# Reshaping a nanobody against NrdH-redoxin

Target, NrdH-redoxin from Bacillaceae: MKKEVIIYTTTLCSVCAMVKTFFTNLNIPFQEVNIDFNPLAMVKLVSKTFRLTVPQTNINGEWVFGFNPGLMLEKWNALIK

Starting nanobody: QVQLVESGGGSVQAGGSLRLSCAASGQTSSIYLMGWFRQAPGKEREGVAALETSDGKPYYADSVKGRFTVSLDNAKNTVYLQMNSLKPEDTALYYCAALDPKRGLGSGNSLSAYWGQGTQVTVSA

The predicted pose of the binder on its target:
Amino acid sequence: MKKEVIIYTTTLCSVCAMVKTFFTNLNIPFQEVNIDFNPLAMVKLVSKTFRLTVPQTNINGEWVFGFNPGLMLEKWNALIK
Amino acid sequence: QVQLVESGGGSVQAGGSLRLSCAASGQTSSIYLMGWFRQAPGKEREGVAALETSDGKPYYADSVKGRFTVSLDNAKNTVYLQMNSLKPEDTALYYCAALDPKRGLGSGNSLSAYWGQGTQVTVSA
């Protein structure tokens, strides 16, 4: 099964950089969606989560908001069952 | 600039209904999403319902699905929240919000939105 990490960011978001560094240091690949230049992605993100802050990270379909390394690792280690 | 004015709040008994209105004025052509957030004392602000302004496609928080309906009157640039089967836990200050994607091109970790002043909804047991 393919595990996916998608991180929704803005360009100058320092907390977003912390999330990216966390996954990079663990050698976990991720996709970044920078919503500064993608207004439709921003609208769809907010319509799904009702959150107006970044980062918002989707890990195998589960959402983690902000920098929460314990929850990020928990969701990453969970197998799709 | 966009101005949002809410109305329709009030006090009702559990099981009752209220209809909130949010009138938008100003440069509204760039607003892609409009919706409702609420905040109860001592709690974080949470999303309630929203719709895409292009076609009125609605989105709801799980806690209000089947009870609340969001709708848009394009001619008046007004979004409504019909709240039925109200419960005491729906008591909160309800805010209208409008998302302009161009304002989301900011720095930091927050997206920009236009906000109204809020309208109080109180549901007694």
């Amino acid at each position: 099964m393919k595990k996916e990490v998608i991180i929704y960011t803005t360009t100058l978001c320092s907390v977003c950089a912390m999330v990216k560094t966390f996954f990079t240091n663990l050698n976990i690949p991720f996709q970044e969606v920078n919503i500064d230049f993608n207004p439709l992605a921003m609208v769809k993100l907010v319509s799904k989560t009702f959150r107006l802050t970044v980062p918002q990270t989707n890990i195998n379909g589960e959402w983690v908001f902000g920098f929460n390394p314990g929850l990020m690792l928990e969701k990453w280690n969970a197998l799709i069952k | 600039q966009v101005q949002l004015v809410e109305s329709g709040g009030g006090s009702v008994q559990a099981g009752g209904s209220l209809r909130l209105s949010c009138a938008a004025s100003g440069q509204t052509s760039s607003i892609y999403l409009m919706g409702w957030f609420r905040q109860a004392p001592g709690k974080e602000r949470e999303g309630v319902a929203a719709l895409e302004t292009s076609d009125g496609k609605p989105y709801y928080a799980d806690s209000v699905k089947g009870r609340f309906t969001v709708s848009l009157d394009n001619a008046k640039n007004t979004v409504y929240l019909q709240m039925n089967s109200l419960k005491p836990e729906d008591t909160a200050l309800y805010y209208c919000a409008a998302l302009d994607p161009k304002r989301g091109l900011g720095s930091g970790n927050s997206l920009s939105a236009y906000w109204g002043q809020g309208t109080q909804v109180t549901v007694s047991a």

The structures and binding effects described here are all computed, and none was measured. Numbering is sequential along each chain, not by an antibody scheme.

The site comprised a helical face of the target, including Pro39, Met42, Val43, Val46 and Ser47, and neighbouring loops bearing Thr10, Ile35 and Phe50 to Val54. The nanobody's Tyr32, Leu33, Leu99 and Pro101 lay against the helix, while its Asn109 and Leu111 paired backbones with target Val54 and Leu52. This sequence served as the first working design.

## 1. Y59N/P101M/G104N

The binder was altered by Y59N/P101M/G104N, and its predicted grip stayed about the same. In CDR2, Asn59 added a hydrogen bond to target Ser47. In CDR3, Met101 lost proline's contact with target Met42, which Asn104 picked up. Gains and losses may have cancelled, and the changes were not kept.

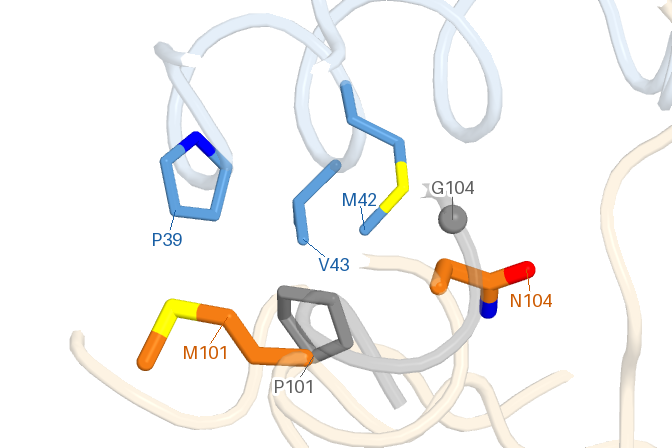
P101M and G104N beside target Pro39, Met42 and Val43, with old side chains gray, new ones orange and target residues blue. Throughout, dashed lines are the polar contacts of just the one model drawn; only those that persist from model to model count as bonds in the text.

## 2. L33R/G104H/L111F

With L33R/G104H/L111F installed, the nanobody was predicted to be a far inferior binder. It could not be placed reliably on the target. Arginine brought charge to a CDR1 position that had rested on target Val43 and Val46, a plausible but unisolated cause.

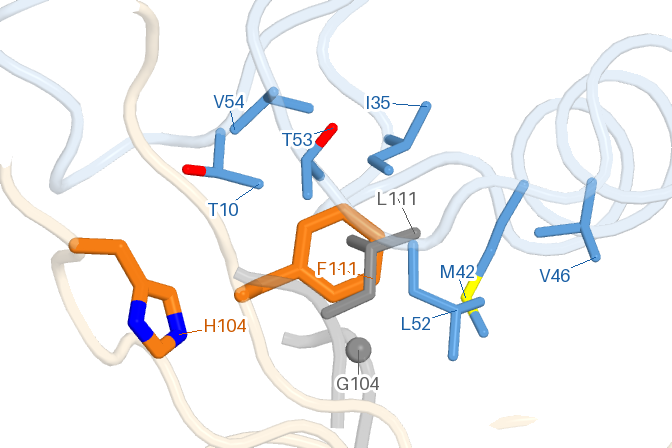
L111F and G104H with target Ile35, Met42 and Leu52.

## 3. L111I

Under L111I, the modelled interface became stronger. Like leucine, Ile111 nestled against target Ile35, Met42 and Leu52 and kept the backbone bond to Leu52. The contacts do not explain the gain, though a β-branched side chain may suit this extended backbone. This became the working design.

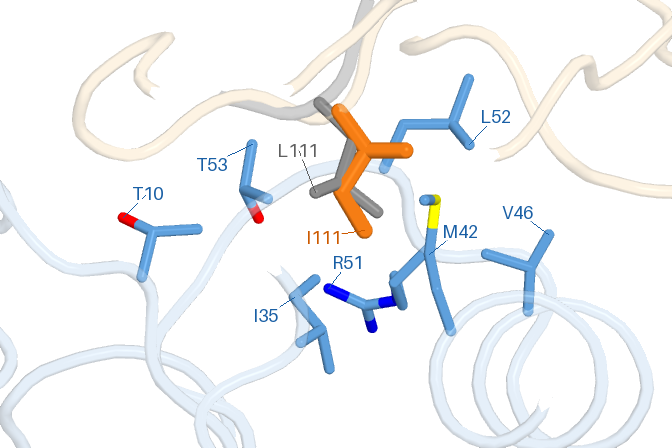
L111I among target Ile35, Met42, Val46 and Leu52.

## 4. Y32I/L33P/Y59H

With Y32I/L33P/Y59H included, predicted binding tracked the working design closely. Ile32 gave up tyrosine's contacts with target Leu40 and Val43, and Pro33 only grazed Val43. His59 and the binder's Ala50 gained contacts with target Lys48 and Ser47, respectively, perhaps compensating. The mutant was set aside.

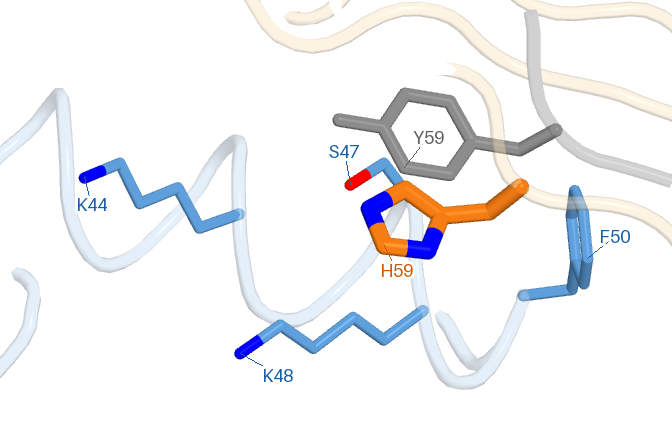
Y59H near target Lys44, Ser47, Lys48 and Phe50.

## 5. L33F/G108L/I111Y

Altering the binder by L33F/G108L/I111Y greatly loosened its predicted grip. Phe33 kept leucine's partners, but Leu108 lost glycine's backbone bond to target Thr10. Tyr111 retained only target Met42, losing Ile35 and both the packing and backbone bond with Leu52. Disruption of this CDR3 stretch was the likely cost.

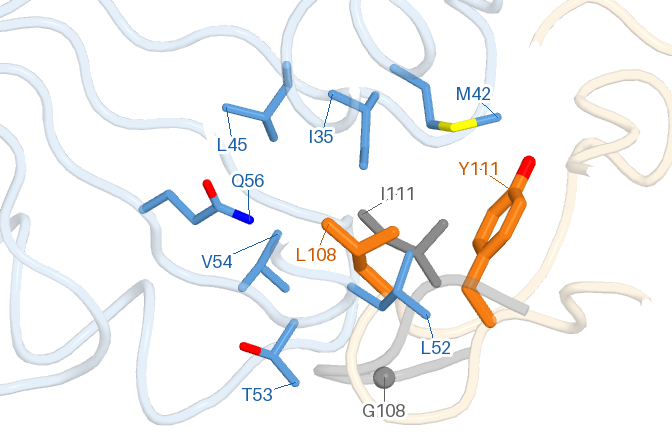
I111Y and G108L with target Ile35, Met42, Leu52 and Val54.

## 6. N109G

With N109G installed, the nanobody was computed to be an equivalent binder. Gly109 no longer packed against target Val54 but kept the backbone pairing, and took over the bond to target Thr10 from its neighbour Gly108. The asparagine side chain seemed dispensable, but the change was not adopted here.

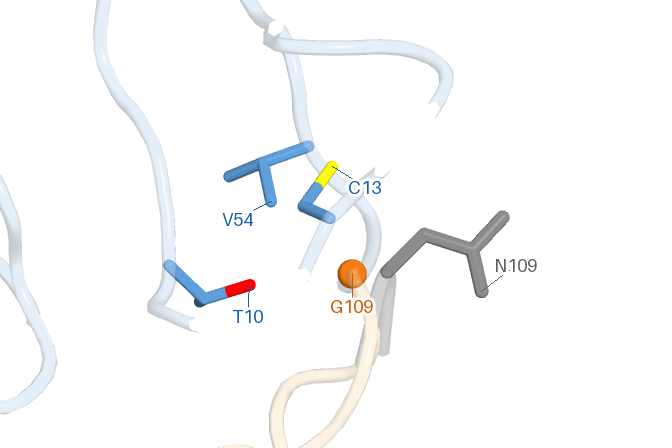
N109G beside target Thr10, Cys13 and Val54.

## 7. Y32H

Under Y32H, the predicted interface was neither stronger nor weaker. The smaller ring still met target Val43 but no longer reached Leu40, suggesting that this outer contact mattered little. Tyr32 stayed.

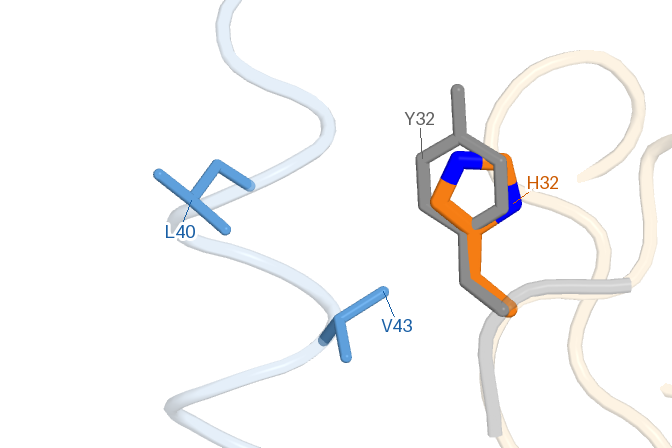
Y32H beside target Leu40 and Val43.

## 8. L99R/G106R/G108V

With L99R/G106R/G108V included, the binder was predicted to fall far short of the working design. Arg99 formed a salt bridge with target Asp36 but left Val46. Replacing the CDR3 glycines removed their backbone bonds to target Asp36 and Thr10. The binder shifted, its framework Glu44 now meeting target Arg51, and the new salt bridges apparently could not repay the lost packing and backbone bonds.

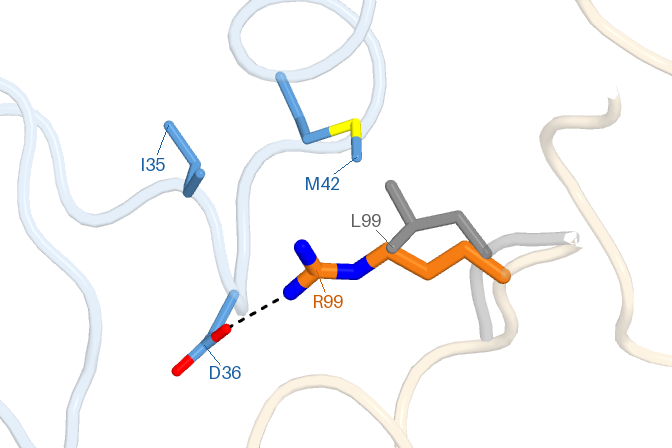
L99R near target Ile35, Asp36 and Met42, with the old binder superimposed on the new pose.

## 9. I111V

The binder was altered by I111V, and its predicted grip loosened. One carbon shorter, valine kept target Met42, Leu52 and the backbone bond but lost Ile35. Branching alone was evidently insufficient, and the pocket seemed to need isoleucine's reach.

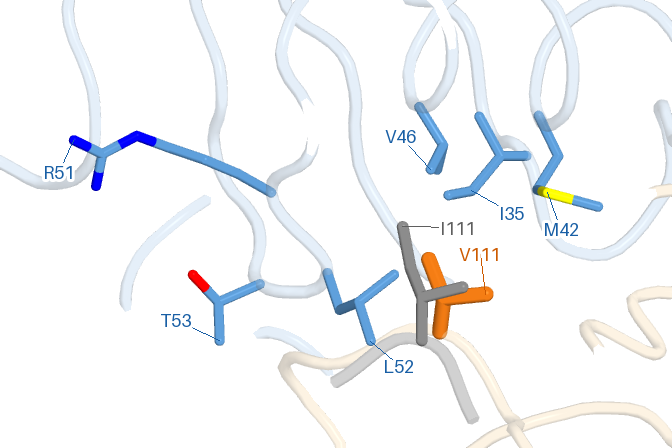
I111V among target Ile35, Met42, Val46 and Leu52.

## 10. P101I/L105G/G108S

With P101I/L105G/G108S installed, the nanobody was modelled as a much poorer binder. No trustworthy arrangement emerged. Pro101 had rested on target Pro39 and Met42, Leu105 on Asp36, and Gly108 had bonded to Thr10. Exchanging proline and glycine residues may have reshaped CDR3.

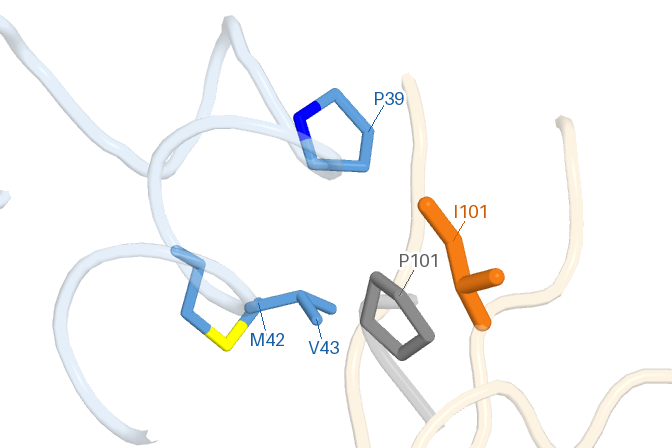
P101I near target Pro39, Met42 and Val43, with the mutant superimposed on the earlier pose.

## 11. Y32D/T53V/I111P

Under Y32D/T53V/I111P, the predicted interface became far weaker. The binding mode was left uncertain. Proline lacks an amide hydrogen, so it could have broken the backbone pairing with target Leu52, while Asp32 put charge where tyrosine had met target Val43. The binder's Thr53, in CDR2, had made no lasting contact.

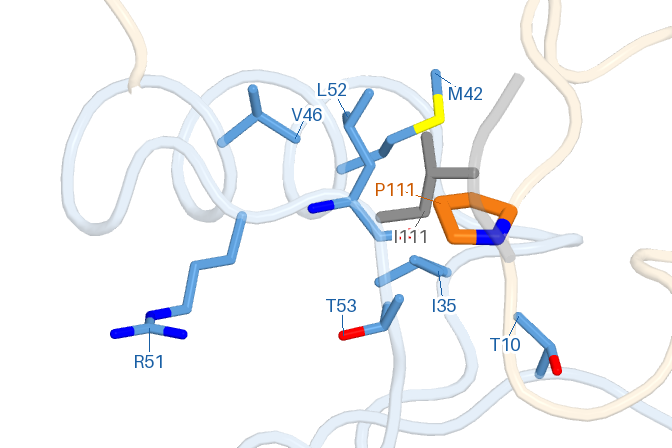
I111P with target Ile35, Met42 and Leu52.

## 12. L99F/L105N/S110L

With L99F/L105N/S110L included, the binder was expected to match the working design. Phe99 kept target Met42 and Val46 and added Leu52. Asn105 replaced packing against target Asp36 with a hydrogen bond, and Leu110, like serine, only brushed the target. There seemed to be room for phenylalanine, but none of these changes was kept.

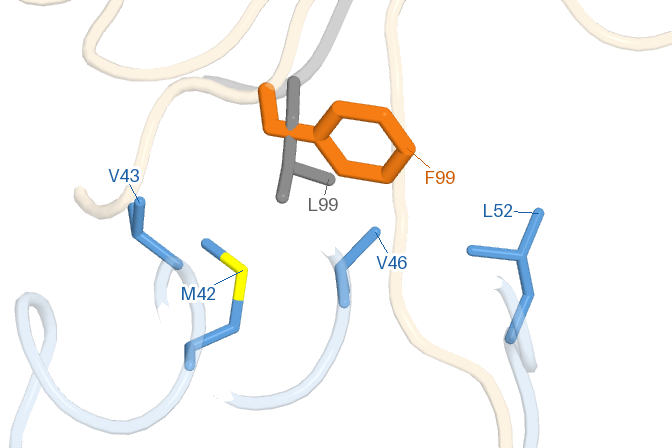
L99F among target Met42, Val43, Val46 and Leu52.

## 13. Y32V/A50L/Y59N

Altering the binder by Y32V/A50L/Y59N tightened its predicted grip. Val32 kept target Val43 while releasing Leu40, and Asn59 lay against target Ser47 and Phe50. In CDR2, Leu50 reached target Val46 as well as Phe50, which alanine had already touched. Better filling of this hydrophobic patch is an attractive explanation, although A50L was never tested alone. The working design took all three changes.

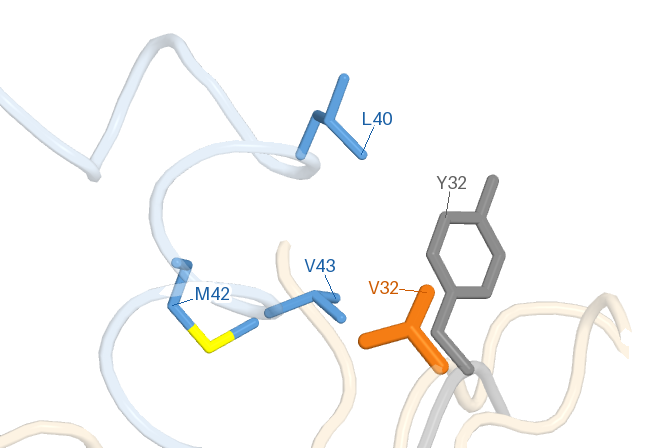
Y32V beside target Leu40, Met42 and Val43.

## 14. L33W/G106L/S110Y

With L33W/G106L/S110Y installed, the nanobody was predicted to bind far less well. Trp33 added target Leu52 to Val43 and Val46, but the binder's Leu99 lost both Val46 and Leu52, as though crowded out by the indole. Tyr110 gained target Thr53, and Leu106 stayed marginal.

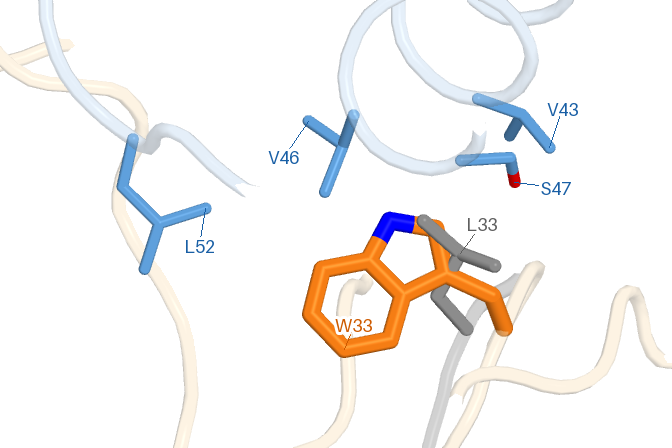
L33W against target Val43, Val46, Ser47 and Leu52.

## 15. N59L/L99W/A113I

Under N59L/L99W/A113I, the modelled interface weakened sharply. The complex could not be positioned with confidence. Tryptophan may have overfilled leucine's space against target Met42, Val46 and Leu52. However, Leu59 also removed a polar group beside target Ser47, and Ile113 added bulk near Leu52.

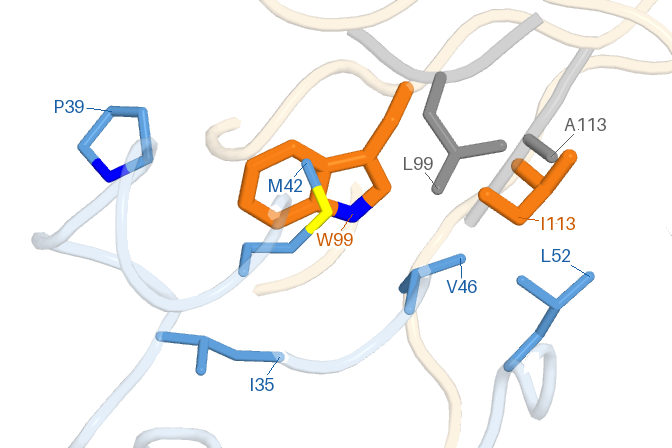
L99W and A113I with target Met42, Val46 and Leu52.

## 16. G104K/N109G/S110R

With G104K/N109G/S110R included, the binder was predicted to outbind the working design. Gly109 again made backbone bonds to target Thr10 and Val54, a change that had been neutral alone in an earlier background. Lys104 made no stable contact and Arg110 only skimmed the target, so the contacts leave the gain unexplained. All three were carried forward.

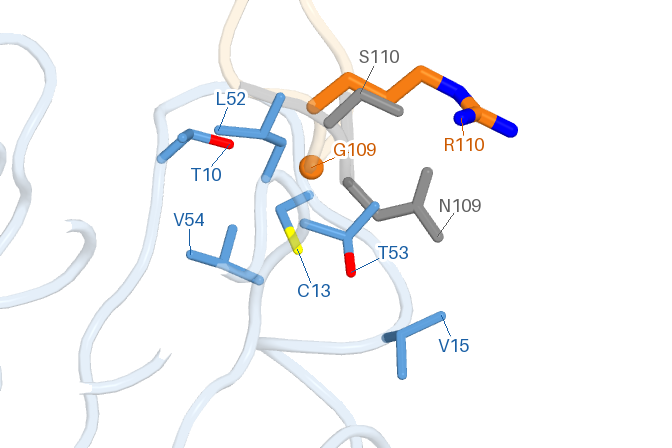
N109G and S110R near target Thr10, Leu52, Thr53 and Val54.

## 17. L105G

The binder was altered by L105G, and its predicted grip was essentially unchanged. Leu105 had already come away from the target, and glycine made no contact either. The binder's Gly108 gained backbone bonds to target Thr10 and Thr11 without evident benefit, so Leu105 remained.

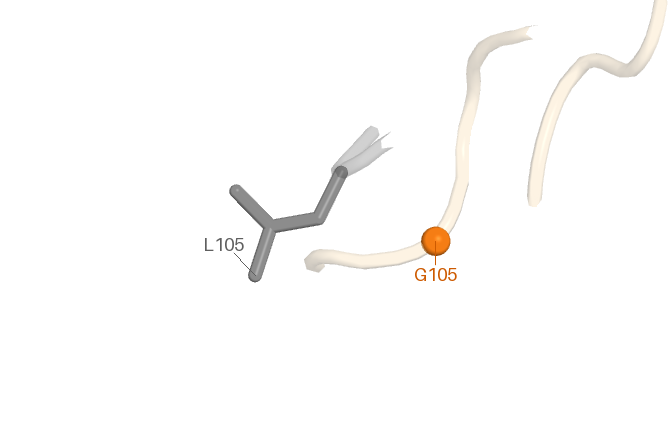
L105G, with no target residue close enough to be drawn.

## 18. N59H/P101E/I111F

With N59H/P101E/I111F installed, the nanobody was computed to be an inferior binder. Phe111 kept its backbone bond and spread to target Val46, Arg51 and Val54, but both it and the binder's Leu99 lost Met42. His59 lost the hydrogen bond to target Ser47, and Glu101 hardly touched Pro39. The ring's wider reach apparently did not offset these losses.

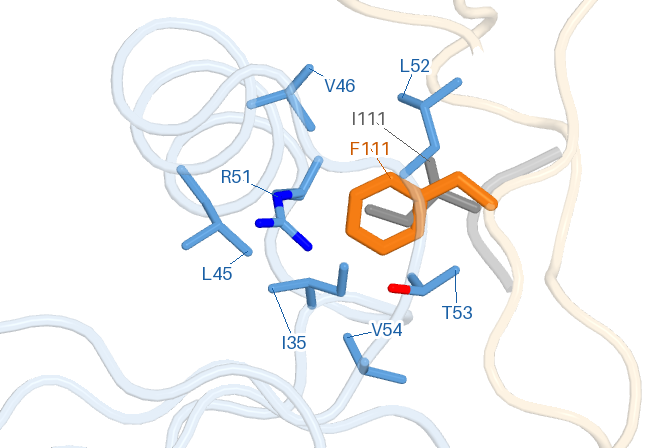
I111F among target Ile35, Val46, Arg51, Leu52 and Val54.

## The final design

Mutant 16 was the best overall, carrying Y32V/A50L/Y59N/G104K/N109G/S110R/L111I. It was predicted to bind far better than the starting nanobody, with moderate confidence in the modelled interface.

Final sequence: QVQLVESGGGSVQAGGSLRLSCAASGQTSSIVLMGWFRQAPGKEREGVALLETSDGKPNYADSVKGRFTVSLDNAKNTVYLQMNSLKPEDTALYYCAALDPKRKLGSGGRISAYWGQGTQVTVSA

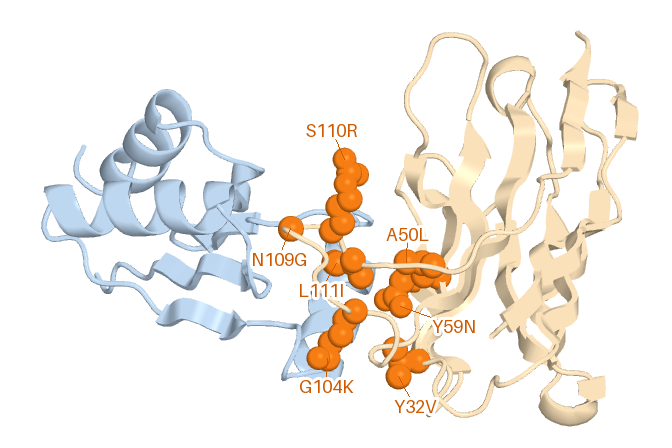
The final complex, with the target pale blue, the binder pale orange and side chains that differ from the start shown as orange spheres.

## What this target wants

The predictions favor medium-sized aliphatic side chains against the target's Ile35, Met42, Val43, Val46, Phe50 and Leu52. The clearest case was binder position 111, where isoleucine surpassed both leucine and valine. The binder's Leu33, Leu50 and Leu99 completed this core, flanked by Pro101 on target Pro39 and framework Phe37 and Trp115 on target Leu52.

They also favor preserving the backbone bonds from binder positions 109 and 111 to target Val54 and Leu52. At the edge, the binder's Asn59 hydrogen-bonded to target Ser47 and its Glu52 paired with target Lys44. Binder positions 32, 104, 105 and 110 were comparatively tolerant.

The changes to avoid are shortening Ile111 and, less certainly because they came in combinations, replacing Gly108, placing aromatics or proline at 111, aromatics or arginine at 33, or tryptophan or arginine at 99. In these models, extra contacts seldom helped when the hydrophobic core or the backbone pairing was disturbed.